This site posed a mixed chemical problem: a binder had to cover greasy side chains on the target's helices and strands while also accommodating charged neighbors and a loop rich in lysine and arginine. The target was an HU domain-containing protein from Bacteroidales. Every structure and binding effect described here was computed, and none was measured.

Target sequence: MAFYKKFQSKLNDLWYPKAITTGTPITTDKVADKLSLLSTVTRGDTFAVLKNLGGVMADYMAMGRTVKIEGVGTFYYTAATNKRGVATSDEVNSGQINGIRVRFIPEVKRNSGKQVTTRSMVDVDVDWTDLEKLANGSTTGGNTGGGNQGGSGEGGLEEDPLG

Starting binder: DDFFNEKKFEKILEKFADSVAKAVKKLRKKGKLTKKNFKKVRKNLMKNFRKKYKGDDDFKKFMRDYLAAALQIIKYKIFNQ

Co-folded model of the target and the binder:
């Protein structure tokens, strides 16, 4: 389950969802374990890593986690929205999200921290939930019970503390 | 996807995989598969990739970061098993 916060653009005073990330970064060793690599690195194993790494990282990023690769940097998702802002914060919804962007921050650089905006390589379905409604469940009306984890499988949910 | 020609992406991954596997196999046969020597292999492969894909193109930037991440995963599996 991934999360968003509501924010109002000062450009047009319309409201949009903004993706947030939660939990500690997913580490190199956790990614490697998920890939189930063999002890010897054959051409087949090397290609399997290269081909499947994107999917493994996407699974974690779809849960709102960041993926930190030692010596390289950190990958995470941001929400892409079209021009359809809404007039009030109460109208903000996940339907305004029309895509996902993969962002990357290099490790140990004195850059501005903005390095690469890349287009999503991975077509994943993300269940977006308003963070304020999760935090303020008694006031949101109707969304409190439906936002629970677990629907389709245990793999994505076991990380519910997301950290 | 439209920005990523999947066949172009896969072709690049295949060539890179061949290069990595060949280098690792060569080092293993010589008994020189060490973290230091793998680091040299990594630097050379990334240098060649950056030379070929130099620029600000989003695809090139993503590929550099992706391949660097993949090499670190491969390093981890080689030396932590």
């Amino acid at each position: 389950m991934a999360f968003y916060k509501k924010f109002q653009s000062k450009l047009n005073d319309l409201w949009y969802p903004k993706a947030i990330t939660t939990g500690t970064p997913i580490t190199t060793d956790k990614v490697a374990d998920k890939l189930s690599l063999l002890s010897t690195v054959t051409r087949g194993d090397t290609f399997a890593v290269l081909k499947n790494l994107g999917g493994v990282m996407a699974d974690y990023m779809a849960m709102g986690r960041t993926v930190k690769i030692e010596g390289v940097g950190t990958f995470y998702y941001t929400a892409a929205t079209n021009k359809r802002g809404v007039a009030t914060s109460d109208e903000v919804n996940s339907g305004q999200i029309n895509g996902i962007r993969v962002r990357f921050i290099p490790e140990v650089k004195r850059n501005s921290g903005k390095q690469v905006t890349t287009r999503s390589m991975v077509d994943v379905d993300v269940d977006w939930t308003d963070l304020e409604k999760l935090a303020n469940g008694s006031t949101t009306g109707g969304n409190t019970g439906g936002g629970n984890q677990g629907g389709s499988g245990e793999g994505g949910l076991e990380e519910d503390p997301l950290g | 996807d439209d920005f990523f020609n999947e066949k172009k992406f896969e072709k690049i991954l295949e060539k890179f995989a061949d290069s990595v596997a060949k280098a690792v196999k060569k080092l293993r046969k010589k008994g020189k598969l060490t973290k230091k020597n793998f680091k040299k292999v990594r630097k050379n492969l990334m240098k060649n990739f950056r030379k070929k894909y130099k620029g600000d193109d989003d695809f090139k930037k993503f590929m550099r970061d992706y391949l660097a991440a993949a090499l670190q995963i491969i390093k981890y599996k080689i030396f932590n098993q």

The starting binder, which served as the first lead, laid helix 1 along target R43, T46, F47 and L50. Its helix 3 ran from target F75 and F104 toward A32 and V41. All swaps were in the binder, and each mutant was built from and compared with the current lead.

## Mutant 1: positions 16 and 77

Swapping F to R at position 16 and K to H at position 77 was predicted to be harmless, leaving the lead unchanged. In helix 1, R16 only grazed target L50, which the phenylalanine had covered. In helix 3, H77 traded packing on target A32 and L37 for contact and a hydrogen bond with S36. Gains and losses may have canceled.

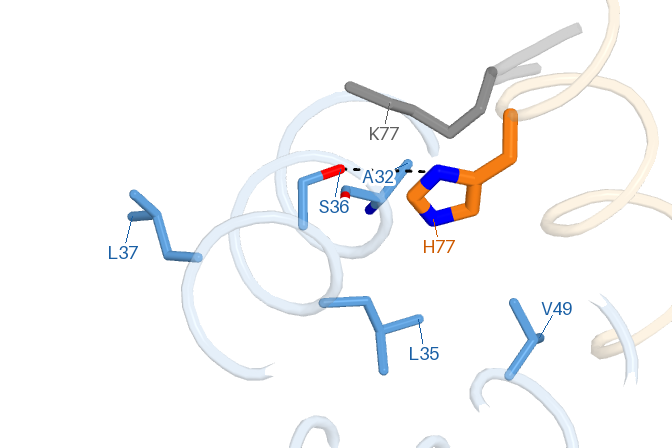
K to H at position 77 near target A32, S36 and L37, with the old side chain gray, the new one orange and target residues blue. These views use one predicted model apiece and draw its polar contacts as dashes; the description keeps to bonds found in a majority of the models.

## Mutant 2: position 77

With K to L at position 77, the modelled interaction got stronger, and this became the current lead. Leucine kept the contact with target A32 and touched S36 and L38 in place of L37. This largely nonpolar patch probably suited a hydrocarbon side chain better than a charged one.

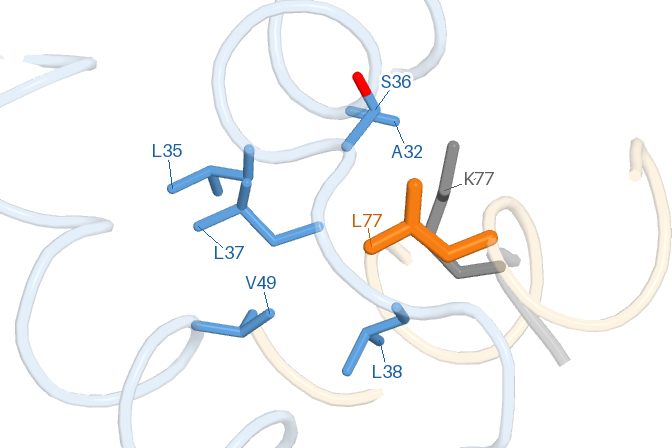
K to L at position 77, with target A32, S36, L37 and L38.

## Mutant 3: positions 58 and 72

D to E at position 58 with Q to S at position 72 was predicted to be very harmful. In helix 3, D58 had rested against target K114 and V116, while Q72 had touched target I69 and hydrogen-bonded to the E70 backbone. The mutant could not be placed reliably, so neither swap could be singled out.

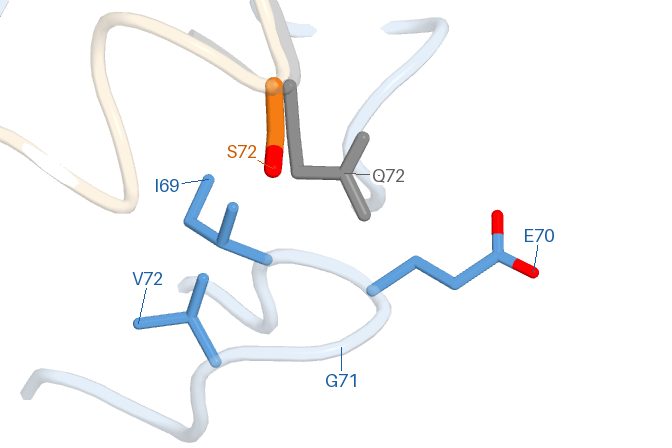
Q to S at position 72, with target I69, E70, G71 and V72.

## Mutant 4: positions 18 and 61

The mutant with D to A at position 18 and K to L at position 61 was predicted to bind more weakly. A18 still touched target R43, but without a complementary charge. K61 had only brushed the target loop from N111 to G113, and leucine found no lasting partner. Binder F3 also lost much of its packing.

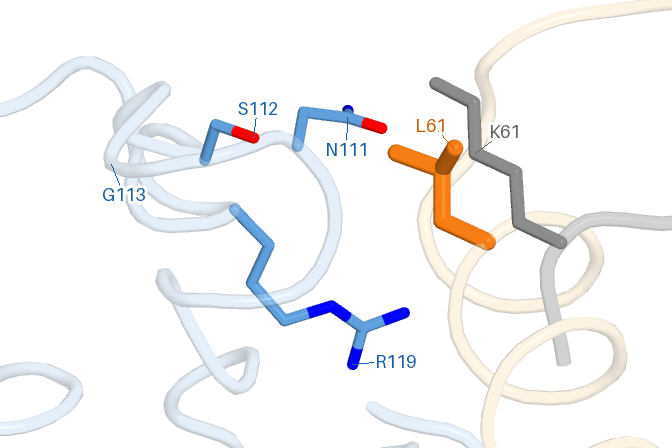
K to L at position 61, with target N111, S112, G113 and R119.

## Mutant 5: positions 17 and 61

Combining A to I at position 17 with K to R at position 61 greatly weakened the modelled interaction, and no dependable pose emerged. A17 had sat against target T46 and F47, where a branched side chain may not have fitted. Arginine at the marginal position 61 could also have contributed.

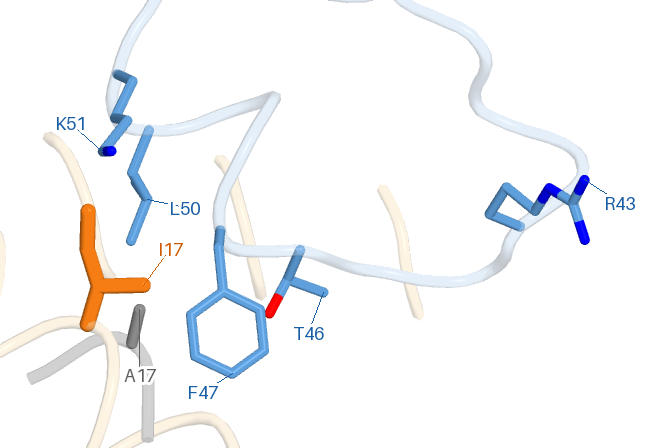
A to I at position 17, with target R43, T46, F47 and L50.

## Mutant 6: positions 2 and 67

D to E at position 2 plus L to Q at position 67 was predicted to be harmful. D2, in the opening loop, had shared a backbone hydrogen bond with target T117, and L67 had scarcely reached target L50. The new pose was uncertain, and these modest contacts did not explain the result.

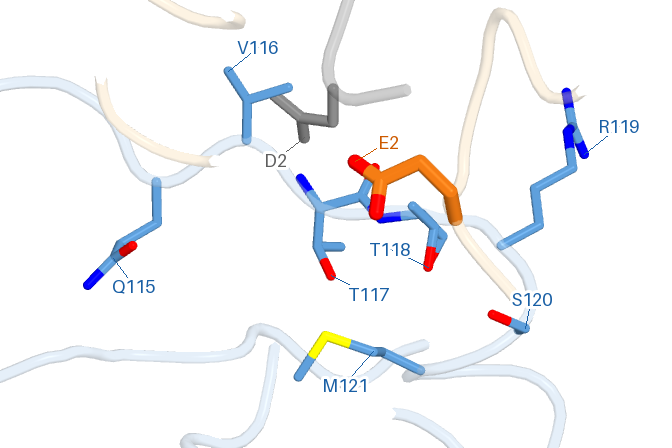
D to E at position 2, with the mutant laid onto the earlier pose beside target V116, T117 and T118.

## Mutant 7: position 65

After D to P at position 65, predicted binding was weaker. Aspartate had touched target F104 and formed a salt bridge with R110. Proline packed on target F75 and F104 but gave up the bridge, and the pose shifted. Both the missing charge and proline's strain on helix 3 were plausible causes.

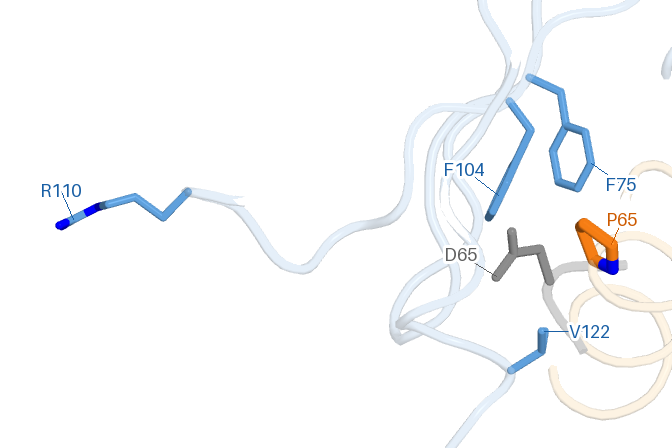
D to P at position 65, with target F75, F104 and R110.

## Mutant 8: positions 3 and 9

The modelled interaction weakened with F to V at position 3 and F to L at position 9. F3 had covered target T117, T118, R119 and V122, and F9 had met T118. Neither smaller replacement held a contact, and the pose moved, suggesting that aromatic reach helped secure this end.

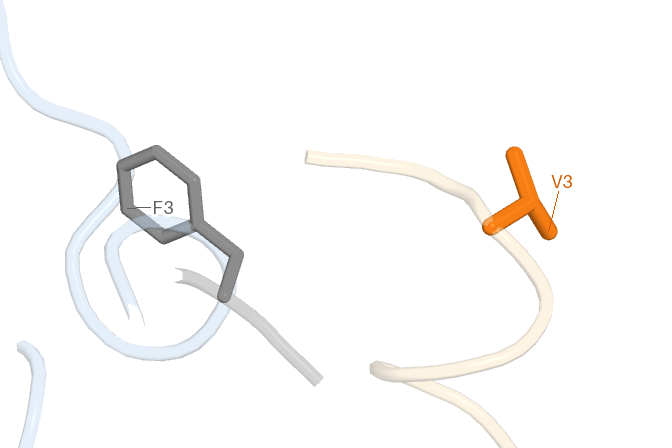
F to V at position 3, with the old binder laid onto the new pose and no target residue close enough to draw.

## Mutant 9: positions 6 and 76

E to T at position 6 and Y to A at position 76 were together predicted to be harmful. E6 had hydrogen-bonded to the backbone of target R119, while Y76 had lain against target D29 and A32. Both shorter side chains lost their hold, so either could have been responsible.

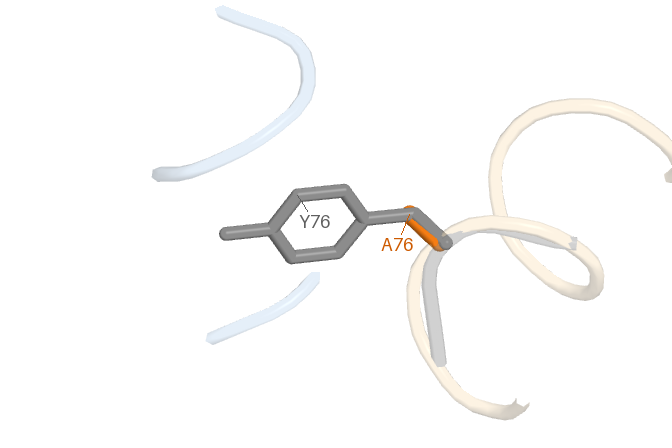
Y to A at position 76, with the old binder laid onto the new pose and no target residue within drawing range.

## Mutant 10: positions 16 and 64

F to M at position 16 with R to V at position 64 was predicted to be helpful, and the mutant became the current lead. Methionine preserved the packing on target L50. R64 had sat near the like charge of target R110, whereas valine made no regular contact. Relief of repulsion was a plausible reason, though neither swap was tested alone. Binder D2 also gained a salt bridge with target K114.

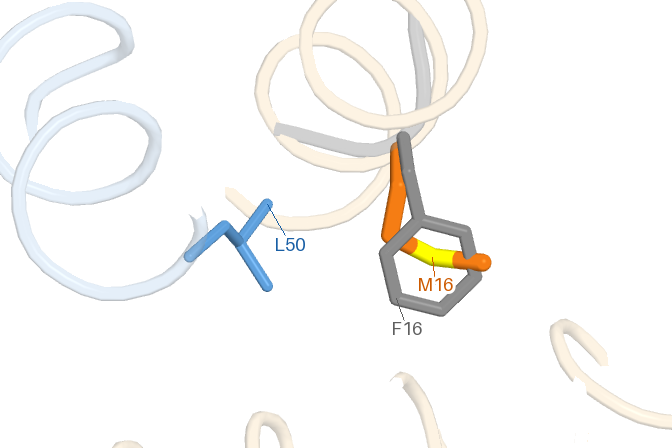
F to M at position 16, beside target L50.

## Mutant 11: position 69

A to R at position 69 was predicted to bind far more weakly. The alanine had nestled against target I69 and F75, and with arginine no trustworthy pose remained. A long, charged side chain probably could not fit this close, greasy surface.

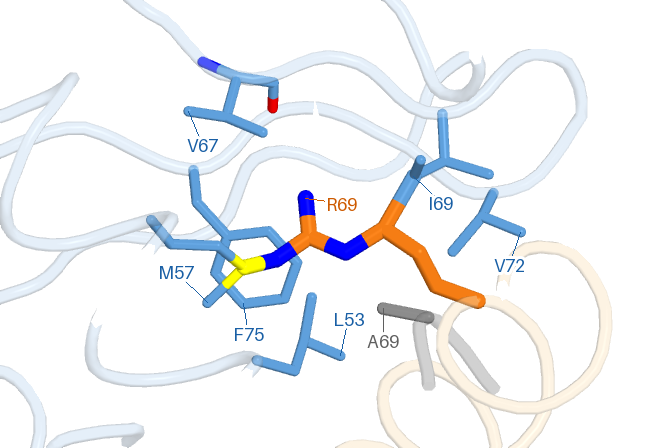
A to R at position 69, with target L53, I69, V72 and F75.

## Mutant 12: position 68

The swap of A to P at position 68 was predicted to be severely harmful. Proline still touched target V72, as alanine had, but distant binder D2 lost its bonds to target K114 and T117. Because proline cannot donate a backbone hydrogen bond, distortion of helix 3 was a likely explanation.

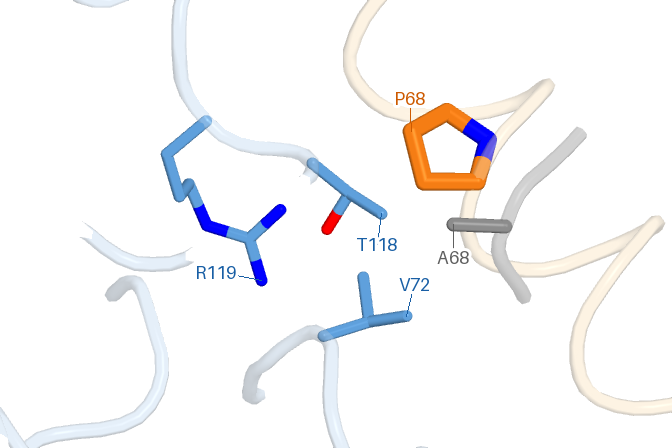
A to P at position 68, with target V72, T118 and R119.

## Mutant 13: positions 13 and 65

With L to P at position 13 and D to I at position 65, the modelled interaction got much weaker. L13 had spanned target F47, L50 and K51, but proline kept only L50 and may have bent helix 1. I65 touched target F75 and F104, again without the R110 salt bridge. The binder adopted a different pose.

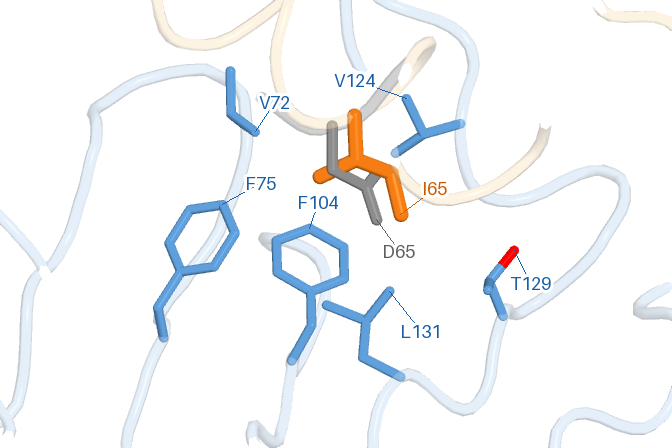
D to I at position 65, with the old binder laid onto the new pose near target V72, F75 and F104.

## Mutant 14: position 14

E to R at position 14 left predicted binding about the same, and the swap was not kept. Both side chains packed on target F47. Tolerance of a charge reversal suggested that the contact relied on the hydrocarbon stem they share.

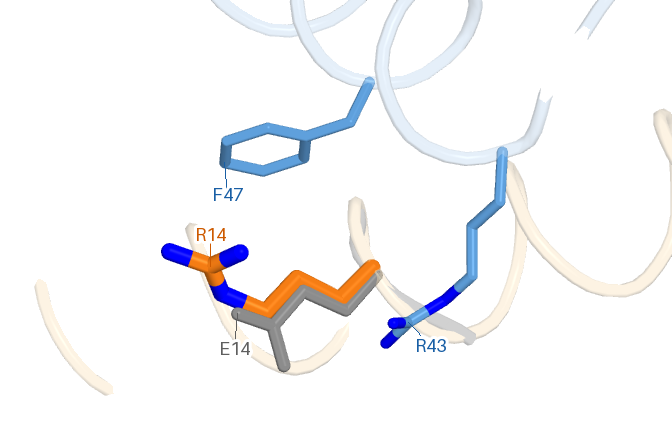
E to R at position 14, with target R43 and F47.

## Mutant 15: positions 70 and 72

A to G at position 70 with Q to E at position 72 was predicted to bind far more tightly, making this the current lead. A70 had packed on target L50, whereas glycine only skimmed L50 and L53. E72 kept target I69 but lost the contact and backbone hydrogen bond with E70. These local losses did not explain the gain. The binder may have settled differently, since its F4, A21 and L77 gained contacts with target T118, T42 and L37, respectively.

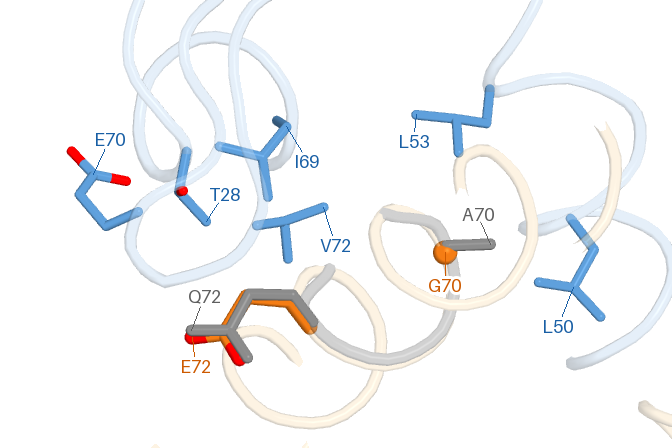
Q to E at position 72 and A to G at position 70, with target L50, L53, I69 and E70.

## Mutant 16: positions 4 and 18

F to L at position 4 with D to S at position 18 was predicted to be harmless, so the lead stood. L4 replaced packing on target T117 and T118 with a backbone hydrogen bond to T117. S18 still touched target R43, suggesting that a negative charge was dispensable here.

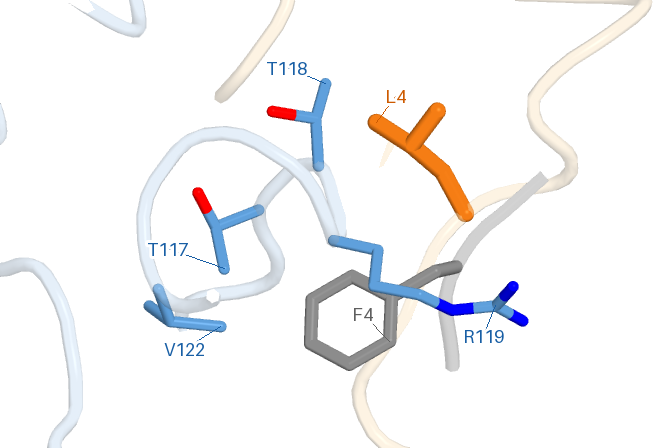
F to L at position 4, with target T117, T118, R119 and V122.

## Mutant 17: positions 24 and 66

Predicted binding fell sharply with V to M at position 24 and Y to F at position 66. Methionine loosened the contact with target V41. Without the tyrosine hydroxyl, F66 kept packing on target L53 and G54 but lost hydrogen bonds to the L50 and G54 backbones, along with contact to M57 and M121. That polar anchor probably mattered, although its effect was not isolated.

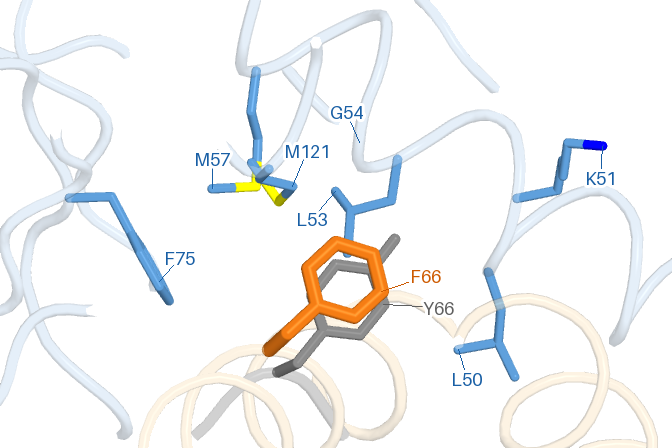
Y to F at position 66, with target L50, L53, G54, M57 and M121.

## What the predictions favored

The best design was mutant 15, carrying M16, V64, G70, E72 and L77. Its interface was modelled with confidence, and it was predicted to bind far more tightly than the starting binder.

Final binder: DDFFNEKKFEKILEKMADSVAKAVKKLRKKGKLTKKNFKKVRKNLMKNFRKKYKGDDDFKKFMVDYLAAGLEIIKYLIFNQ

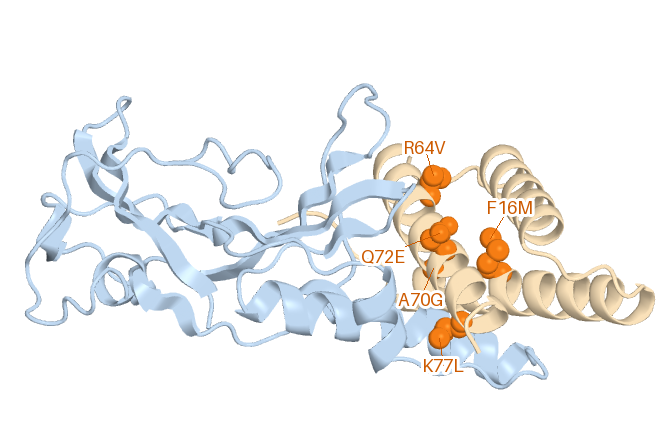
The final complex, with the target pale blue, the binder pale orange and side chains that differ from the start as orange spheres.

The predictions favored a nonpolar core, with binder L13 and M16 on target L50, small alanines at 17 and 69 against target F47 and F75, and leucine at 77 near target A32. They also favored G70 and E72 as a pair.

Around that core, the best models kept Y66 bonded to the target backbone, D65 paired with target R110, and an uncharged residue at 64. Aromatic side chains at binder positions 3, 9 and 76 appeared worth retaining, though that evidence came from paired swaps. Positions 4, 14 and 18 looked more forgiving.

The predictions argued against proline within the contacting helices, bulky replacements for the closely packed alanines, and trading the charge at position 65 for extra nonpolar contact.